The target was a DUF1858 domain-containing protein from Bacillota.

Target sequence: MEKVLNIHESIFDMVSRHPEVVGIMVELGFKDIAKPGMLQTAGRIMTLSKGMKLKKMNMETVRLTFQQHGFHVIE

Starting nanobody, numbered sequentially along the chain: DVQLQASGGGSVQAGGSLRLSCVASQNINSFVVMGWYRQVPGSQRERVALIFYGLTNYAGSVEGRFTISRDNAKNSIYLQMNNLKPEDSAVYYCRAIDENGYWGQGTQVTVSS

Computed backbone of the complex, before any changes:
């Protein structure tokens, strides 16, 4: 229960608690968050929910991917 | 193309120490995350230790026994493993993340009781 992922919190906050999430997000196609300075700027206002809408990603795919890495996903 | 060269594995008795090294082919300041994973046969790779913006993050099972560090001048990260236990036996992989994800080849750690 210690690994909780809320899709409405900022990506910066999420990654600060669980830095392994960066690699998962890059593999899912969210590559921009790994560019220099992006987590500290855009990442403070961007959320996973907003990113999924922008990239037209299937929520089920994202949820299952994070669950396979031991996260409990809160929508 | 990024290459990660891991070394330092070996066999030790329980309670012993090992130090793993990972040398990157480019400046390690370009990676947002670097660190170590490990894998036993039949399981997924599991996080051991990561560095993220100068912050360190450890799996609970190794906290207090393992220390991750970096040396920017040598483009390297290290994993100091103290008080090793048989359950630490695994193949250890170096991991680095920029806009892509990279893995090194593994280095075997074997801890005998």
């Amino acid at each position: 229960m210690e690994k909780v992922l809320n899709i409405h919190e900022s990506i910066f906050d999420m990654v600060s608690r669980h830095p392994e999430v960066v690699g998962i997000m890059v593999e899912l196609g969210f590559k921009d968050i790994a560019k220099p300075g992006m987590l500290q700027t855009a990442g403070r206002i961007m959320t996973l929910s907003k990113g999924m809408k922008l990239k037209k990603m299937n929520m089920e795919t994202v949820r299952l991917t994070f669950q396979q890495h031991g996260f409990h996903v809160i929508e | 193309d990024v290459q990660l060269q891991a070394s330092g594995g070996g066999s030790v008795q329980a309670g012993g120490s090992l130090r793993l090294s990972c040398v990157a082919s480019q400046n390690i300041n370009s990676f947002v995350v670097m660190g170590w994973y490990r894998q036993v046969p039949g399981s997924q790779r599991e996080r051991v230790a990561l560095i993220f913006y100068g912050l360190t993050n450890y799996a609970g099972s190794v906290e207090g026994r393992f220390t991750i560090s970096r040396d920017n001048a040598k483009n390297s990260i290290y994993l100091q493993m103290n008080n090793l236990k048989p359950e630490d036996s695994a193949v250890y992989y170096c991991r680095a993340i920029d806009e892509n994800g990279y893995w090194g080849q593994g280095t075997q750690v074997t801890v005998s009781s």

All structures and binding effects described here were computed, not measured.

## Candidate 1: Y53H and R95W

The binder's Y53, in CDR2, lay against target L39 and Q40, while R95, in CDR3, formed a salt bridge with target E27. The bottom line on Y53H with R95W was much poorer predicted binding. The candidate could not be placed reliably, so the starting design remained the incumbent. Lost packing or lost charge pairing may have been responsible.

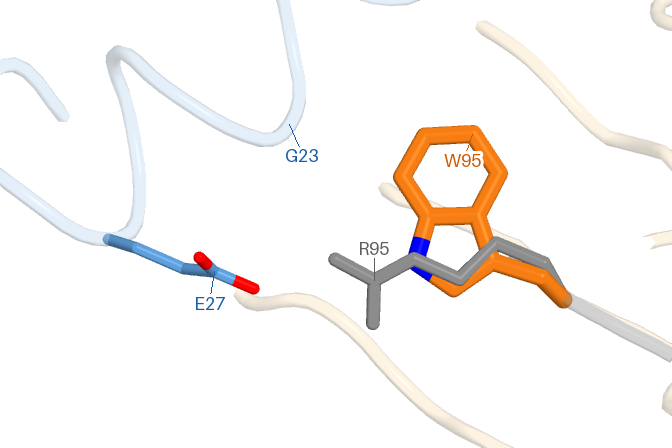
R95W overlaid on the earlier pose near target G23 and E27, with the old side chain gray, the new one orange and target residues blue. In every panel, a dashed line is a polar contact in that particular model; only those that persist from model to model count as bonds in the text.

## Candidate 2: Y53M and E99Q

Binder Y53 touched target L39 and Q40, and E99, in CDR3, made a salt bridge with target K35. In this binder, Y53M with E99Q reduced predicted binding and was dropped. No dependable pose emerged, and the effects of removing the ring and the charge could not be separated.

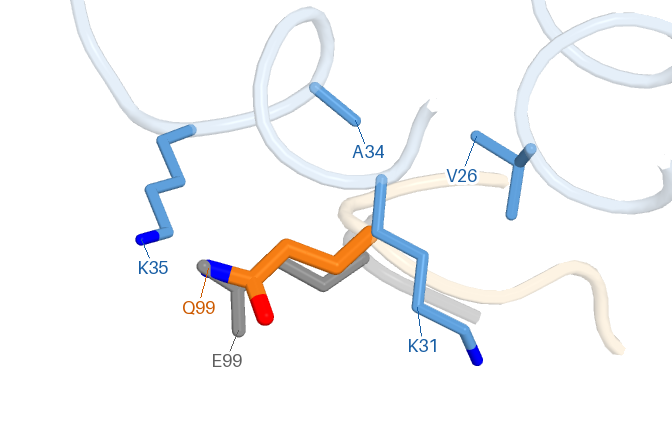
E99Q overlaid on the earlier pose, with target V26, K31, A34 and K35.

## Candidate 3: L55N

L55, in the binder's CDR2, had no lasting contact with the target. L55N was expected to strengthen the complex, and this candidate became the incumbent. The asparagine found no steady partner either, so contacts did not explain the gain.

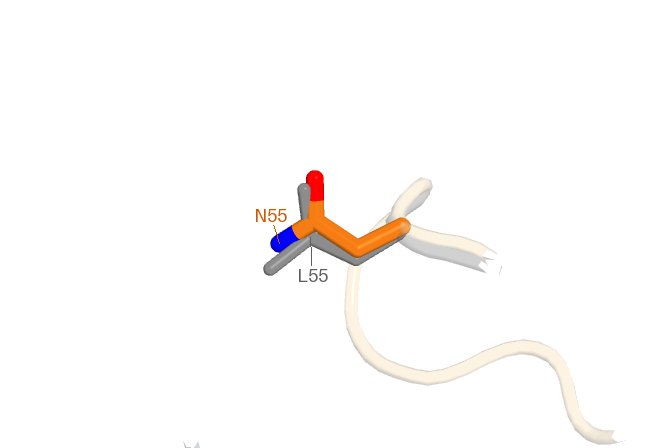
L55N, with no target residue close enough to draw.

## Candidate 4: Y53L and N57Y

In CDR2, binder Y53 touched target L39 and Q40, now with a hydrogen bond to Q40, and binder N57 rested on target P19. With Y53L and N57Y, the modelled interface was better than the incumbent's, and both were carried forward. The leucine met target F12 and Q40, while the tyrosine kept P19 and hydrogen-bonded to the backbone of S16. Either the new hydrophobic contact or the tyrosine's longer reach could have helped.

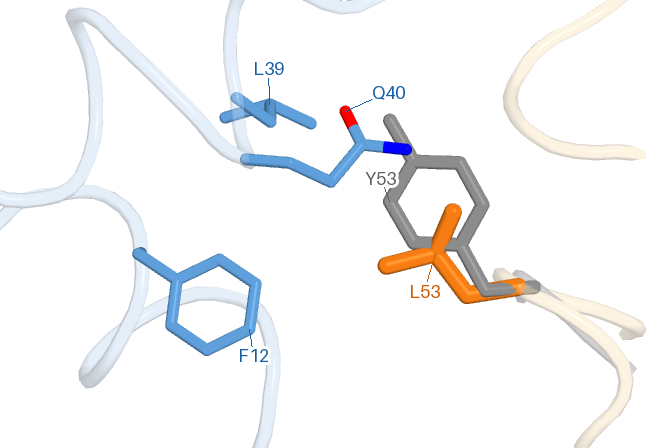
Y53L with target F12, L39 and Q40.

## Candidate 5: S30T

Binder S30, in CDR1, had no consistent target partner. For S30T, the bottom line was essentially unaffected predicted binding, and the incumbent stayed. Threonine also made no steady contact, so its extra methyl group probably had nothing to lean on.

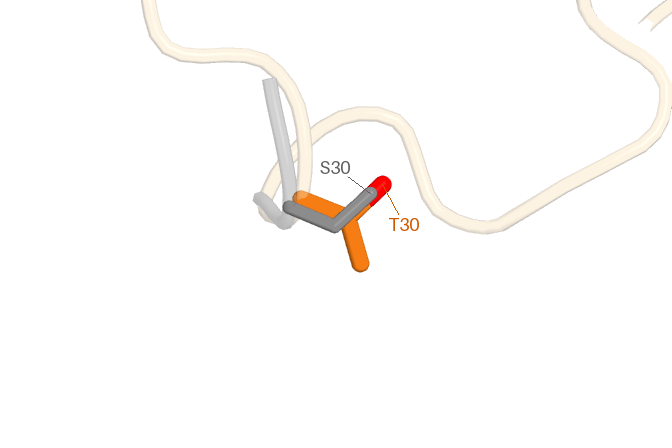
S30T, with no target residue within drawing range.

## Candidate 6: D98V

Binder D98, in CDR3, only grazed target V26 and A34. In this binder, D98V lowered predicted binding and was set aside. The valine merely brushed A34. Nearby, binder I97 traded target G23 for V22, and binder E99 gained a backbone-to-backbone hydrogen bond with A34. These shifts did not readily explain the loss.

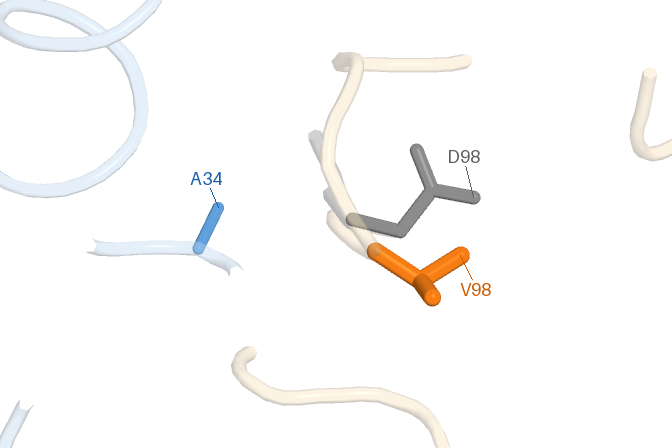
D98V with target A34.

## Candidate 7: R95Y

In the incumbent, binder R95 no longer paired with target E27 and only skimmed G23. R95Y was expected to weaken the complex, so arginine stayed. Tyrosine skimmed G23 too, while binder I97 gained contacts with target V22 and V26. The contacts gave no clear reason, though arginine may have supported the loop or supplied a useful charge.

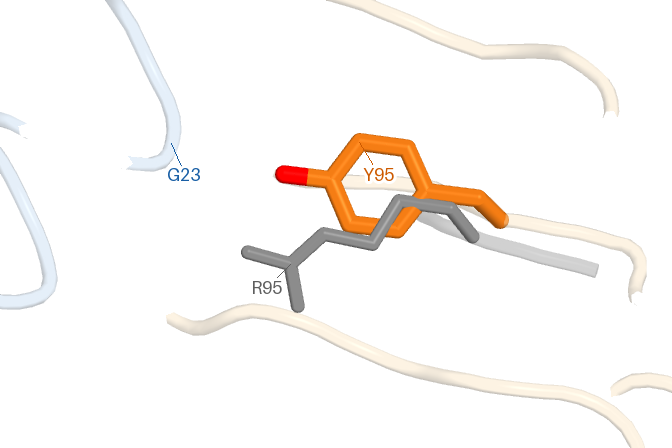
R95Y with target G23.

## Candidate 8: F52M and R95S

Binder F52, in CDR2, nestled among target V15, S16, P19 and L39, whereas binder R95 scarcely reached target G23. The computed interface for F52M with R95S was far worse than that of the incumbent, which stood. No reliable binding mode was found. Flexible methionine may have been a poor substitute for a broad ring, but R95S could also have contributed.

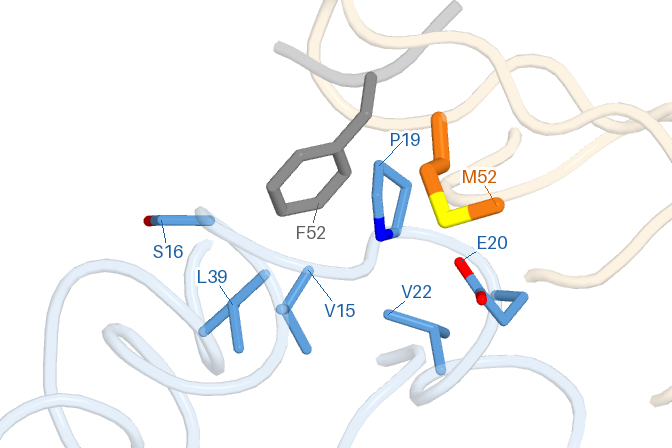
F52M with target V15, S16, P19, E20, V22 and L39.

## Candidate 9: R95Y and N100A

In CDR3, binder R95 grazed target G23, and binder N100 hydrogen-bonded to target K31. The bottom line on R95Y with N100A was far poorer predicted binding, and neither was kept. The tyrosine and binder I97 behaved as in candidate 7, while alanine lost the bond and just brushed target V26. Since R95Y alone had cost less, the bond to K31 probably mattered.

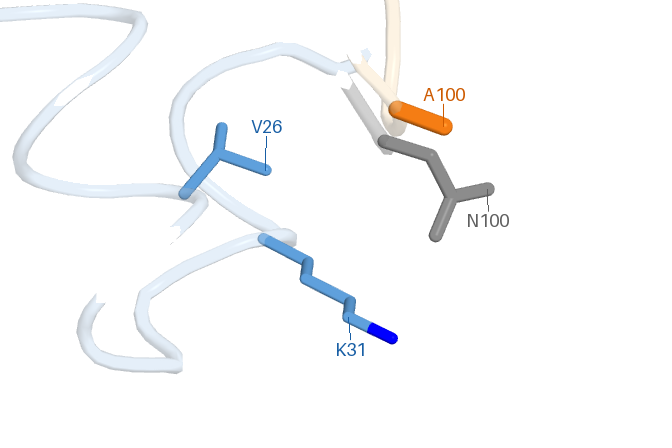
N100A with target V26 and K31.

## Candidate 10: S30T and G54D

Neither binder S30 nor G54, in CDR2, steadily engaged the target. In this binder, S30T with G54D did not appreciably alter predicted binding, and the incumbent remained. Both new residues also lacked regular partners, which probably explained why an added charge was tolerated.

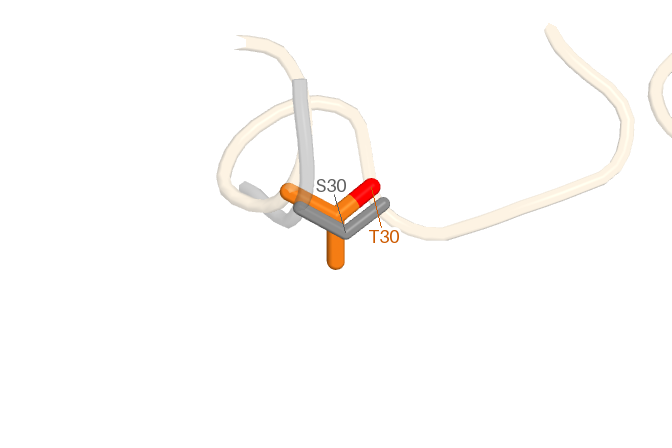
S30T, with no target residue near enough to show.

## Candidate 11: E99D

Binder E99 lay against target K35. E99D was expected to weaken the complex and was discarded. Aspartate gave up that contact and made a backbone hydrogen bond with target K31. Because the charge was unchanged, the shorter reach was the likely problem.

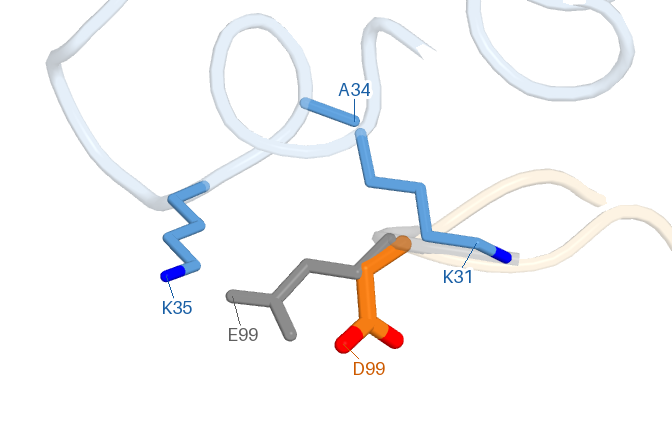
E99D with target K31, A34 and K35.

## Candidate 12: L53T and E99A

Binder L53 sat against target F12 and Q40, and binder E99 against target K35. The predicted interface for L53T with E99A fell far below the incumbent's, and the pair was dropped. The candidate's placement was uncertain. Shortening both side chains may have removed packing from two loops at once.

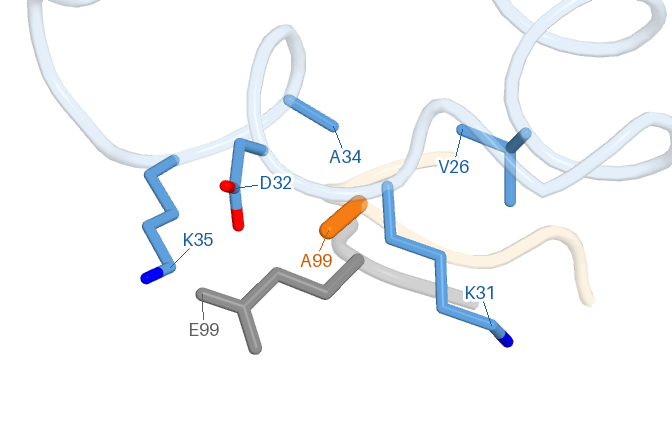
E99A overlaid on the earlier pose, with target V26, K31, D32, A34 and K35.

## Candidate 13: D98V and G101I

In CDR3, binder D98 lightly touched target V26 and A34, and binder G101 just reached V26. The bottom line on D98V with G101I was improved predicted binding, making this the new incumbent. Valine now rested on target P36, and isoleucine covered G23 and V26. Binder I97 and E99 changed contacts as in candidate 6.

D98V alone had been unfavorable in the same background, so adding G101I made the difference. Isoleucine plausibly filled space that glycine left empty and helped valine reach P36, though G101I was not tried by itself.

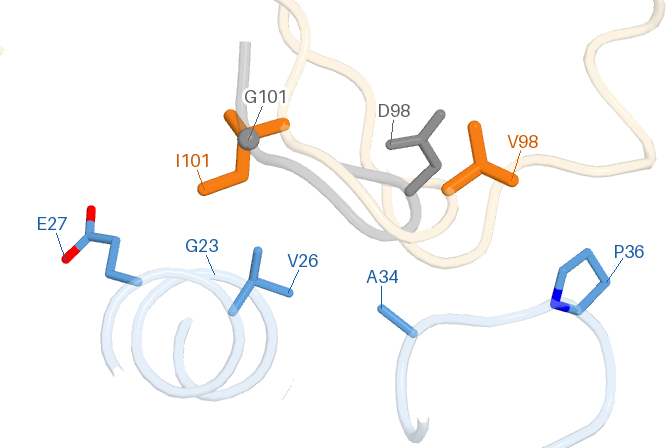
G101I and D98V with target G23, V26, E27, A34 and P36.

## Candidate 14: L50G and L53R

In CDR2, binder L50 covered target P19 and E20, and binder L53 met target F12 and Q40. In this binder, L50G with L53R sharply reduced predicted binding and was rejected. No trustworthy pose resulted. Glycine may have left a cavity, and arginine may have put a charge against a partly nonpolar surface.

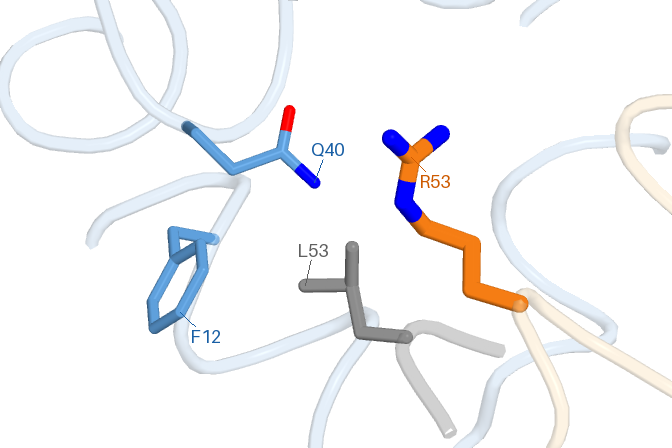
L53R with target F12 and Q40.

## Candidate 15: E99Y and I101Y

Binder E99 touched target K35, shared a backbone hydrogen bond with A34 and lay near the like-charged D32. Binder I101 covered target G23 and V26. Together, E99Y and I101Y were expected to weaken the complex greatly, so the incumbent stood. The candidate could not be positioned with confidence; two bulky rings may have crowded CDR3.

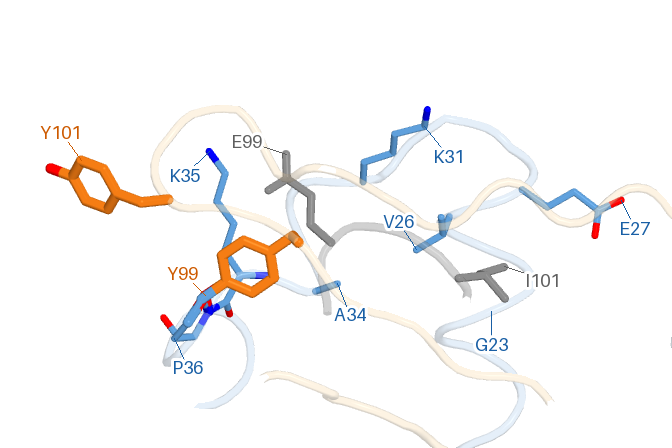
E99Y and I101Y with target G23, V26, E27, K31, A34, K35 and P36.

## Candidate 16: L53N and V98L

Binder L53 contacted target F12 and Q40, and binder V98 contacted target P36. The modelled interface for L53N with V98L was about equal to the incumbent's, and neither mutation was adopted. Asparagine lost F12 but touched and hydrogen-bonded to Q40, while leucine kept P36. The polar bond may have offset the lost packing, although opposing effects of the two mutations were also possible.

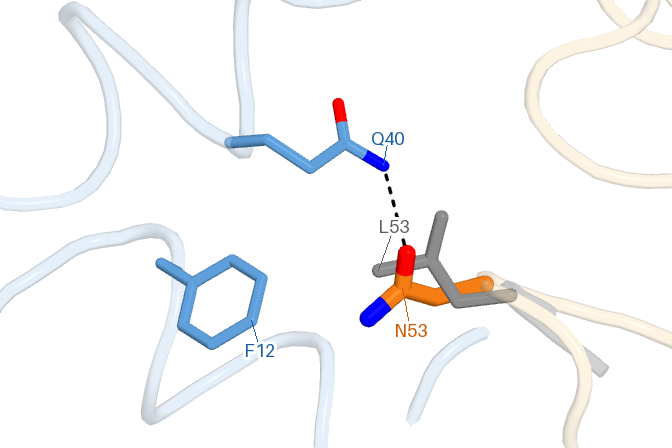
L53N with target F12 and Q40.

## Candidate 17: F52I and Y57D

Binder F52 spanned target V15, S16, P19 and L39, while binder Y57 lay on S16 and P19 and hydrogen-bonded to the S16 backbone. The bottom line on F52I with Y57D was much poorer predicted binding, and both were discarded. No convincing pose was obtained. Removing both rings probably stripped away much of the packing around target P19.

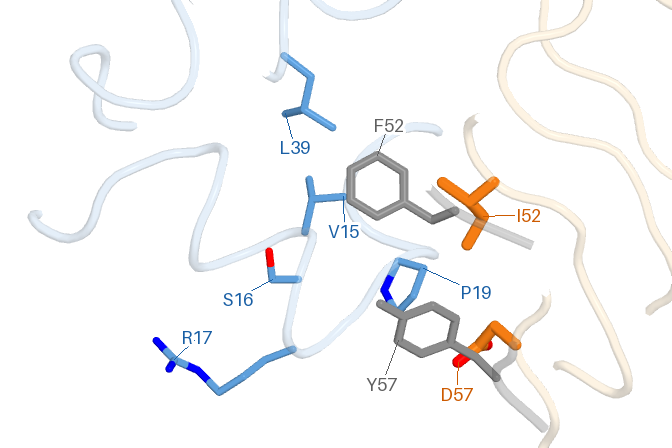
F52I and Y57D with target V15, S16, R17, P19 and L39.

## The final design

Candidate 13 was the overall best, carrying Y53L, L55N, N57Y, D98V and G101I. It was predicted to bind far better than the starting nanobody, with a confidently modelled interface.

Final sequence: DVQLQASGGGSVQAGGSLRLSCVASQNINSFVVMGWYRQVPGSQRERVALIFLGNTYYAGSVEGRFTISRDNAKNSIYLQMNNLKPEDSAVYYCRAIVENIYWGQGTQVTVSS

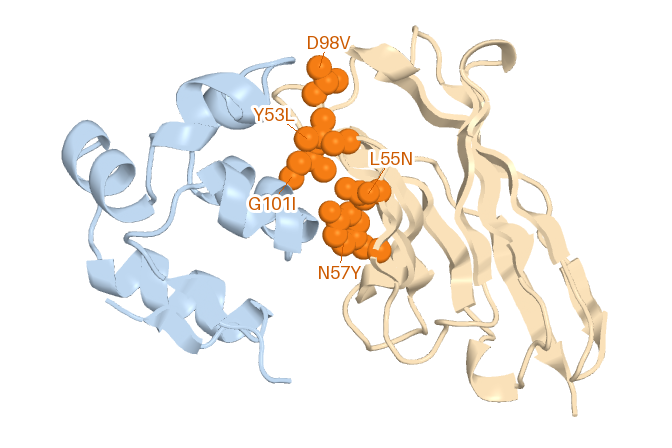
The final complex, with the target pale blue, the binder pale orange and side chains that differ from the start as orange spheres.

## What the target wanted

The predictions favored hydrophobic coverage of the target's helices, supported by a few polar bonds. In CDR2, that meant aromatic F52 and Y57 around target S16 and P19, with L50 alongside. Binder position 53 suited leucine against target F12 and Q40, though asparagine was tolerated together with V98L. Asparagine was preferred at 55 without steady contact. Binder V32 and V33 touched target A34 and V22, respectively, and framework R47 formed a salt bridge with target E20, but none was varied.

In CDR3, the predictions favored pairing V98 on target P36 with I101 on target G23 and V26, beside binder I97 on target V22. They also favored keeping the long glutamate at 99 against target K35, the hydrogen bond from N100 to target K31, and arginine at 95.

The single mutations to avoid were R95Y, E99D and unaccompanied D98V. Pairs that removed the F52 ring or the L50 side chain, or put tyrosines at both 99 and 101, were strongly disfavored in the predictions, although the blame could not be assigned to one position.